# A nanobody against a Klebsiella winged helix-turn-helix regulator

The surface this nanobody covers runs from a helical face carrying exposed glutamates, across beta strands with aromatic side chains, to a polar loop. It belongs to a winged helix-turn-helix transcriptional regulator from Klebsiella.

Target sequence: MEETGKTAAGKSPLSSKNEILSGCQAQTIFNHITSKWGVKTIIVLMQGELRFSQLKRHLHNITDRMLIKTLHELEEDGLICREFNETERNKAFYSLSSEGNELAVILKSVTEWVQSFSTRSS

Starting nanobody: EVQLVESGGGLVQTGGSLRLSCTASGSGKFGATMGWYRQVPGTQYELVAGIMSGRRIKYEDSVKGRFTISRDNAKNTLYLQMNSLKPEDTGMYYCAGSFPGYPDMSWGQGTQVTVSS

A model of the two together, with the target as the first chain:
Amino acid sequence: MEETGKTAAGKSPLSSKNEILSGCQAQTIFNHITSKWGVKTIIVLMQGELRFSQLKRHLHNITDRMLIKTLHELEEDGLICREFNETERNKAFYSLSSEGNELAVILKSVTEWVQSFSTRSS
Amino acid sequence: EVQLVESGGGLVQTGGSLRLSCTASGSGKFGATMGWYRQVPGTQYELVAGIMSGRRIKYEDSVKGRFTISRDNAKNTLYLQMNSLKPEDTGMYYCAGSFPGYPDMSWGQGTQVTVSS
Repeated sequence: MEETGKTAAGKSPLSSKNEILSGCQAQTIFNHITSKWGVKTIIVLMQGELRFSQLKRHLHNITDRMLIKTLHELEEDGLICREFNETERNKAFYSLSSEGNELAVILKSVTEWVQSFSTRSS
Repeated sequence: EVQLVESGGGLVQTGGSLRLSCTASGSGKFGATMGWYRQVPGTQYELVAGIMSGRRIKYEDSVKGRFTISRDNAKNTLYLQMNSLKPEDTGMYYCAGSFPGYPDMSWGQGTQVTVSS
């Protein structure tokens, strides 16, 4: 109970839970945003809102089924928004939510770190 | 395919109110994005009100403060409360909604709203 008095007693958050995150919702979101297509979709949307066909063009080799699934998951997580087309009633645009933009900056930094790391001589 | 059914339209005098309802038939449940479009025959459709991804609400400028969009997830129903109606609001009103597994929006058949002067 005294601060830090028992850090060695196997009460380490990492050792005692054997998980990076706690809570089912957090684990679910983490899985979505760390997936191959989840990361790529979020980063591609940094350029602005895109229609489904435009997203598919940017996401090389993704199938329709996988893109639909990815967009649904990210929308349910609150990381992207599906917006109505004002003149084409059956078409939608996708964009990052406020929270999605915050995450996209973080993910972009991760990709930049990886690129830098992969080109280091050491 | 999911079918959307609108109700609540009709004839009303200027200054009156109507409440539009929209339900999905069958086992379809609305996704996070849903809204209302309207059209005067021979013109373009325009988005009147939308709930974007369950959190952002957008209104066409001419209806702000007069119309309120809402949903009841337990009843799988989308509503549009229309107050202070004007003759300019006359048109066919269509419900639109997203559904899991579909990339685009589904539409209903529409319900007529007519505002007399």

All structures and binding changes here are computed predictions, and none has been measured. Residues are numbered sequentially along each chain, without an antibody numbering scheme.

At the start, the binder's Thr33 (CDR1) and Ser53 (CDR2) hydrogen-bond to target Glu75. CDR3 reaches target Phe52, Ile68, Arg82 and Tyr94, while the framework lies against target Phe84 and Arg89. Each variant makes one change to the parent sequence, meaning the best design so far.

1. In silico, the I51P variant's affinity declines relative to the parent sequence. Ile51 in CDR2 only grazes target Phe84, yet with proline the binder cannot be placed reliably. Proline restricts the backbone and removes its amide hydrogen, so it may distort the support for CDR2.

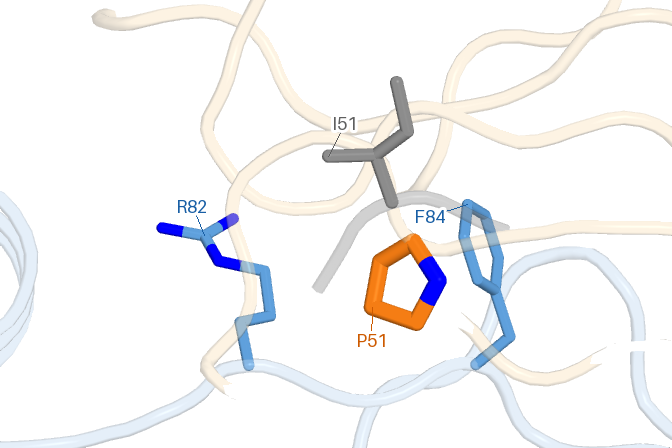
I51P laid onto the earlier design's pose near target Arg82 and Phe84, with the old side chain gray, the new one orange and target residues blue. Only one of the repeated predictions is pictured each time, with dashes for its possible hydrogen bonds; the discussion ignores those that don't recur across predictions.

2. R55Y looks like a wash for predicted binding. Arg55 in CDR2 rests against target Gly78, whereas tyrosine finds no lasting partner. New contacts elsewhere may compensate, including salt bridges from binder Arg56 to target Glu99 and from binder Lys58 to target Glu83. The parent keeps arginine.

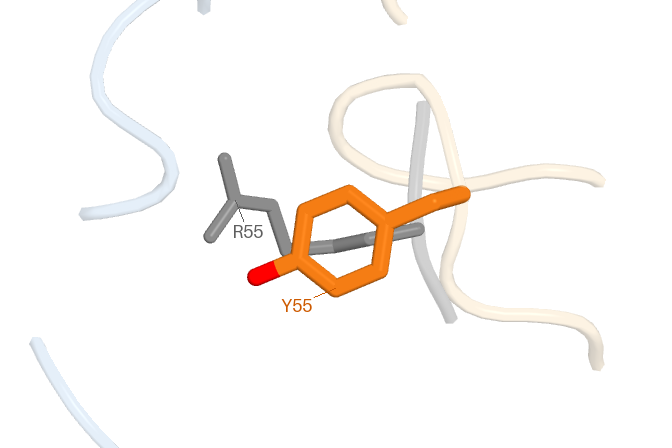
R55Y, with the old binder laid onto the new pose and no target residue close enough to draw.

3. With S98T, the modelled complex seems more loosely bound. Ser98 in CDR3 sits against target Arg82, and the threonine variant has no dependable binding orientation. Threonine keeps the hydroxyl but adds a methyl branch, which suggests that space here is tight.

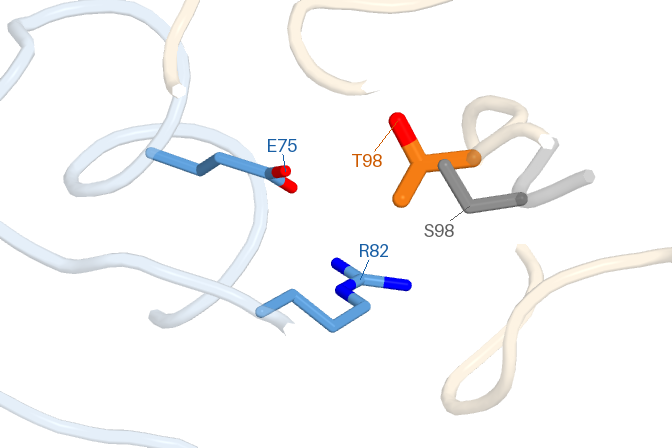
S98T beside target Glu75 and Arg82.

4. Changing F99L tightens the binder's predicted hold on the target. Neither side chain at this CDR3 position makes a persistent target contact, so the benefit looks indirect. Binder Ser98 gains a hydrogen bond to target Glu75, binder Asp104 meets target Lys91, and framework Tyr45 meets target Phe84. The smaller leucine may let the loop settle better, and it joins the parent sequence.

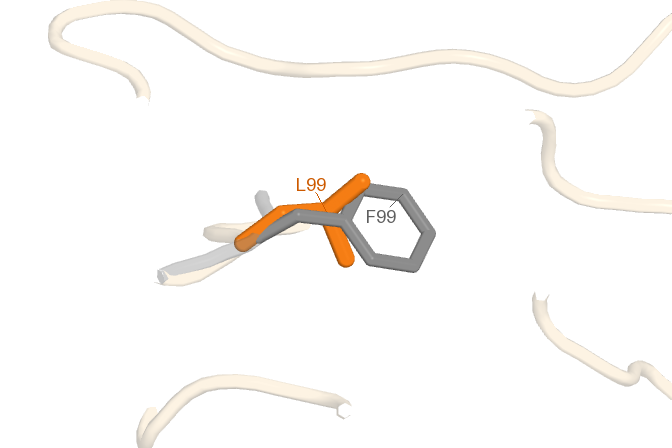
F99L, with no target residue close enough to draw.

5. The Y102L variant's computed affinity is on par with the parent's. Tyr102 in CDR3 hydrogen-bonds through its backbone to target Arg82, while leucine merely brushes target Ile68. Binder Thr33 gains packing against target Arg82 and Phe84, but binder Ser98 loses its bond to target Glu75. The aromatic ring appears dispensable, though the change is not kept.

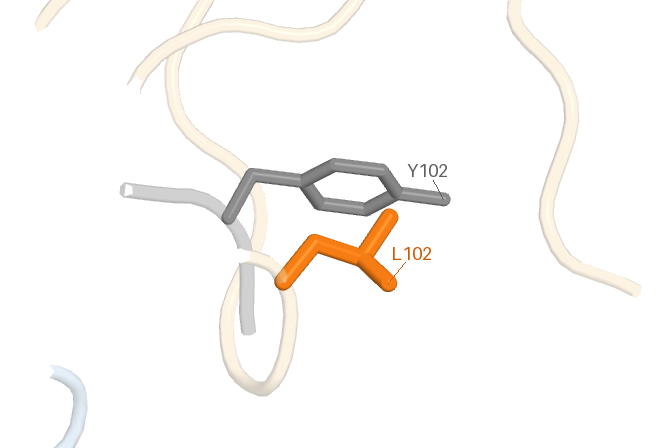
Y102L, with no target residue near enough to be shown.

6. Checked in silico, S98Q looks like a large downgrade. Serine in this parent both bonds to target Glu75 and lies against target Arg82. Glutamine can also form hydrogen bonds, but it leaves the complex without a well-defined arrangement, probably because it is too long for the space.

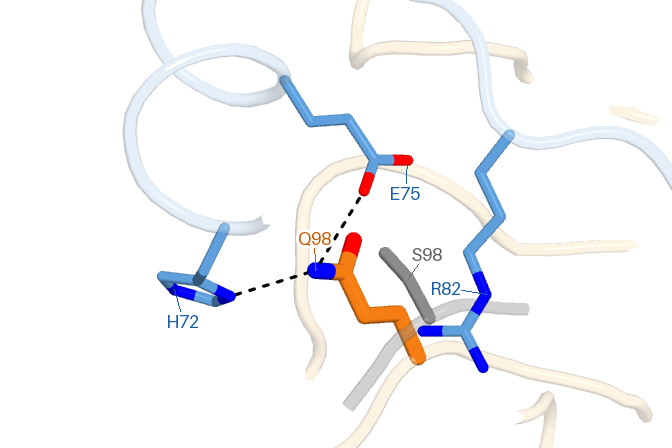
S98Q among target His72, Glu75 and Arg82.

7. With G31K, the predicted complex seems much more loosely bound. Gly31 in CDR1 lightly touches target Glu76. Lysine might seem a natural partner for that acid, but no reliable placement emerges. The loop may need glycine's small size or its backbone freedom.

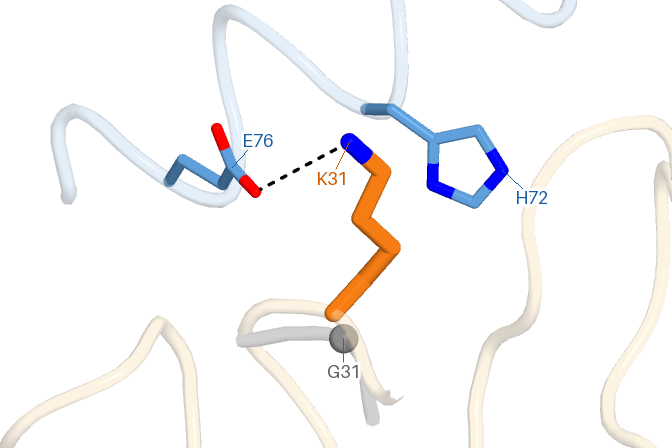
G31K near target His72 and Glu76.

8. T33R greatly loosens the binder's predicted hold. Thr33 in CDR1 hydrogen-bonds to target Glu75, and with arginine the docking becomes uncertain. A salt bridge is possible in principle, but the long side chain probably overshoots a partner that threonine already reaches, and it brings positive charge near target Arg82.

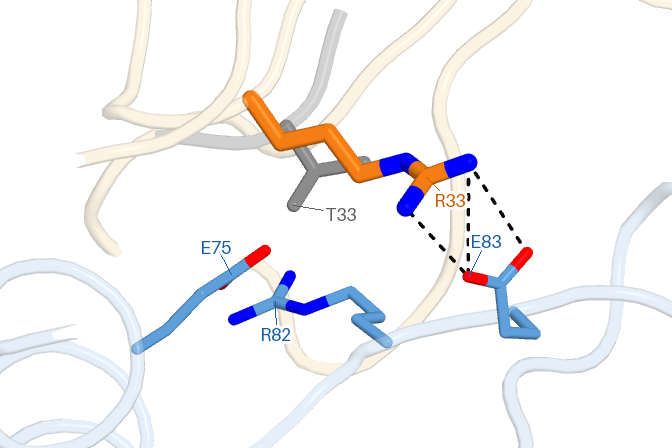
T33R alongside target Glu75, Arg82 and Glu83.

9. In silico, the D104N variant's affinity falls below the parent's. Asp104 in CDR3 lies against target Lys91 and bonds to the backbone of target Ala92. Asparagine keeps the bond but loses the lysine contact. The two side chains are similar in shape, so the negative charge likely matters in this basic neighborhood.

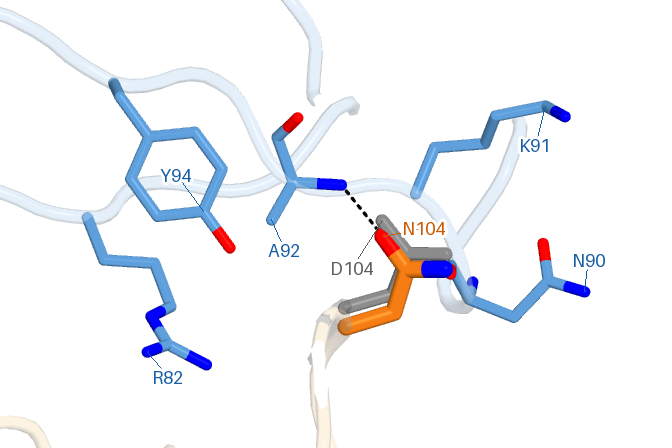
D104N with target Arg82, Asn90, Lys91, Ala92 and Tyr94.

10. G31L looks like a large downgrade in predicted binding. Glycine's glancing contact with target Glu76 gives way to a complex with no trustworthy geometry. Since charged and hydrophobic replacements both fare badly, bulk or backbone shape is a likelier cause than charge.

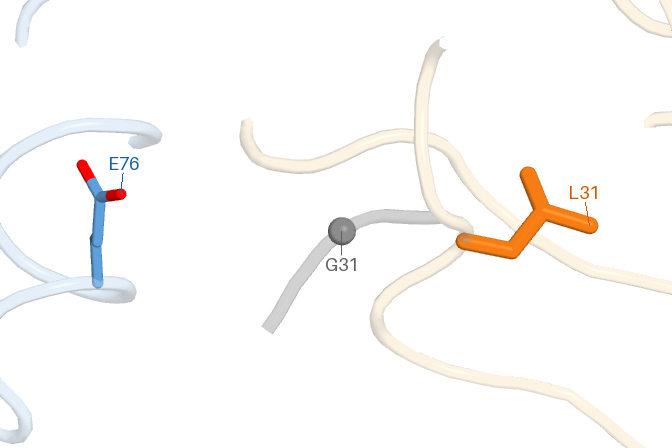
G31L next to target Glu76.

11. With S53G, the modelled complex seems less tightly bound. Ser53 in CDR2 hydrogen-bonds to the backbone of target Ile80, while glycine has no consistent contact. A new salt bridge from binder Arg55 to target Glu99 does not make up the loss. The hydroxyl probably helps pin CDR2 to the target's strand.

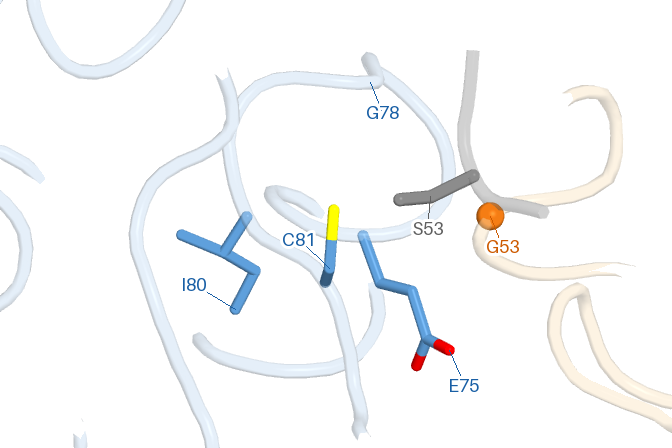
S53G near target Glu75, Gly78, Ile80 and Cys81.

12. Changing P103T leaves the computed hold far looser. Pro103 in CDR3 nestles against target Phe52 and Ile68, and its backbone bonds to target Tyr94. The threonine variant finds no convincing fit. Proline likely supplies both a nonpolar surface for this hydrophobic patch and a fixed bend in the loop.

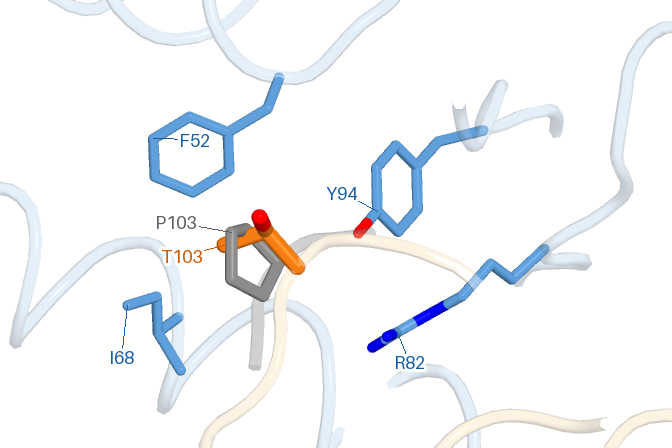
P103T with target Phe52, Ile68, Arg82 and Tyr94.

13. The S98R variant's predicted affinity drops far below the parent's. Serine's contacts with target Glu75 and Arg82 give way to an unresolved docking. Threonine, glutamine and arginine are all larger than serine and all fare worse, which points to crowding. Arginine may also repel target Arg82.

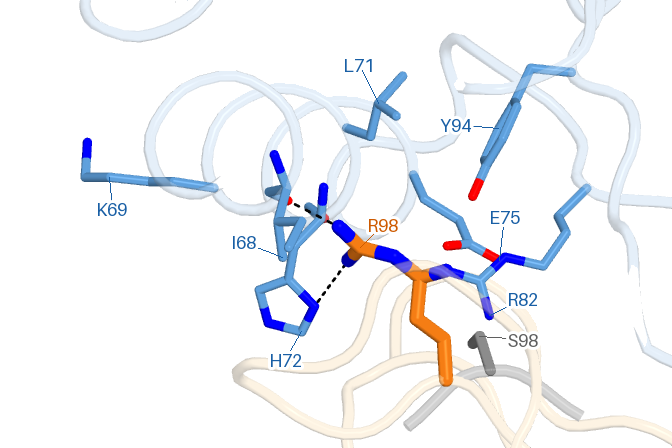
S98R surrounded by target Ile68, Lys69, Leu71, His72, Glu75, Arg82 and Tyr94.

14. Checked in silico, P100Y looks like an upgrade. Pro100 in CDR3 touches target His72. Tyrosine keeps that contact, extends along the helix to target Glu76 and hydrogen-bonds to it, a good use of a broad ring with a polar tip. Binder Met105 also gains packing and a backbone bond with target Asn90, although binder Ser98 loses its bond to target Glu75. Tyr100 joins the parent sequence.

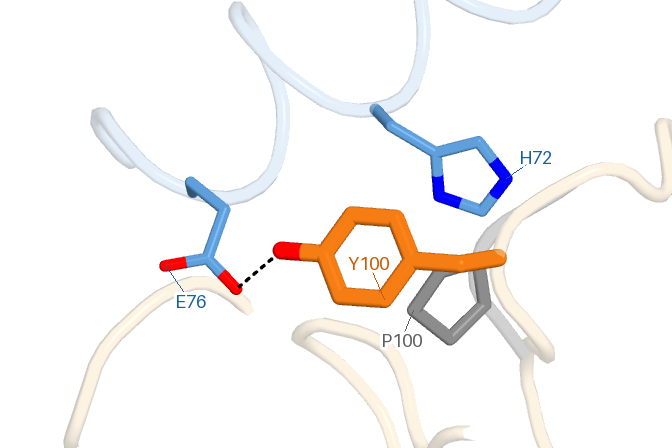
P100Y beside target His72 and Glu76.

15. With Y102R, the predicted complex seems more tightly bound. Tyrosine's backbone bonds to target His72 and Arg82, and arginine retains only the His72 bond, so the direct contacts do not explain the gain. Elsewhere, binder Ser53 adds a bond to the backbone of target Glu75, and binder Asp104 adds one to target Tyr94. The interface may be seated slightly differently, and Arg102 is carried forward.

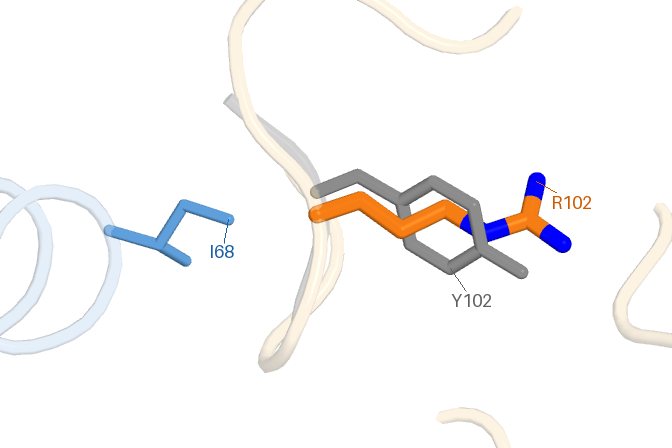
Y102R near target Ile68.

16. R102S loosens the binder's computed hold. Serine keeps the backbone bond to target His72 and restores the one to target Arg82. However, binder Asp104 loses its bonds to target Tyr94, and binder Ser53 loses its bond to the backbone of target Glu75. Those more distant contacts again track the outcome, suggesting that position 102 acts through its effect on the wider interface. Arginine stays.

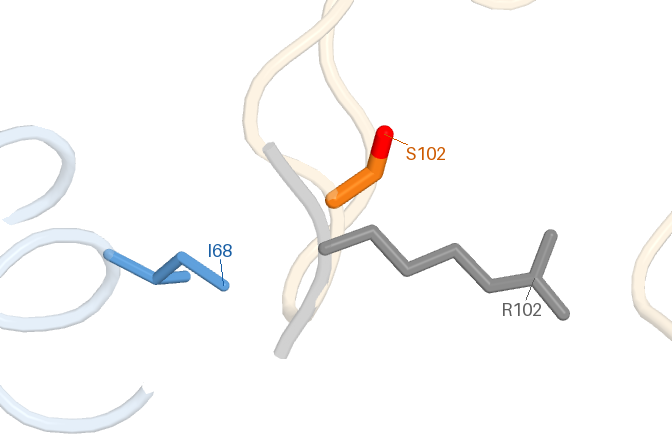
R102S near target Ile68.

The best design overall is variant 15, which combines F99L, P100Y and Y102R, all in CDR3. It is predicted to bind far better than the starting nanobody, with a confidently modelled interface.

Final nanobody: EVQLVESGGGLVQTGGSLRLSCTASGSGKFGATMGWYRQVPGTQYELVAGIMSGRRIKYEDSVKGRFTISRDNAKNTLYLQMNSLKPEDTGMYYCAGSLYGRPDMSWGQGTQVTVSS

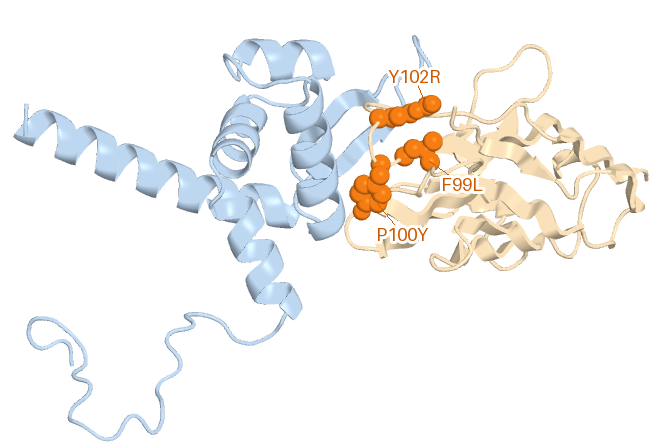
The whole final complex, with the target pale blue, the binder pale orange and the side chains that differ from the start as orange spheres.

On the target's helical face, the predictions favor short hydroxyl side chains at binder positions 33 and 53, bonding to target Glu75 and the Ile80 backbone. They also favor tyrosine at binder position 100, spanning target His72 and Glu76. Leucine at 99 and arginine at 102 appear to help indirectly, and both touch target His72 through their backbones.

Toward the strands and loop, the predictions favor binder Pro103 against target Phe52 and Ile68, and acidic Asp104 beside target Arg82, Lys91, Ala92 and Tyr94. Binder Tyr37, Tyr45, Met105 and Trp107 cover target Phe84 throughout much of this region, though no variant tests them.

The predictions disfavor proline at binder position 51, larger replacements for Gly31 and Ser98, and arginine at 33. A nearby glutamate is not reason enough to add a positive charge: at these close-fitting positions, the modelled target prefers small side chains.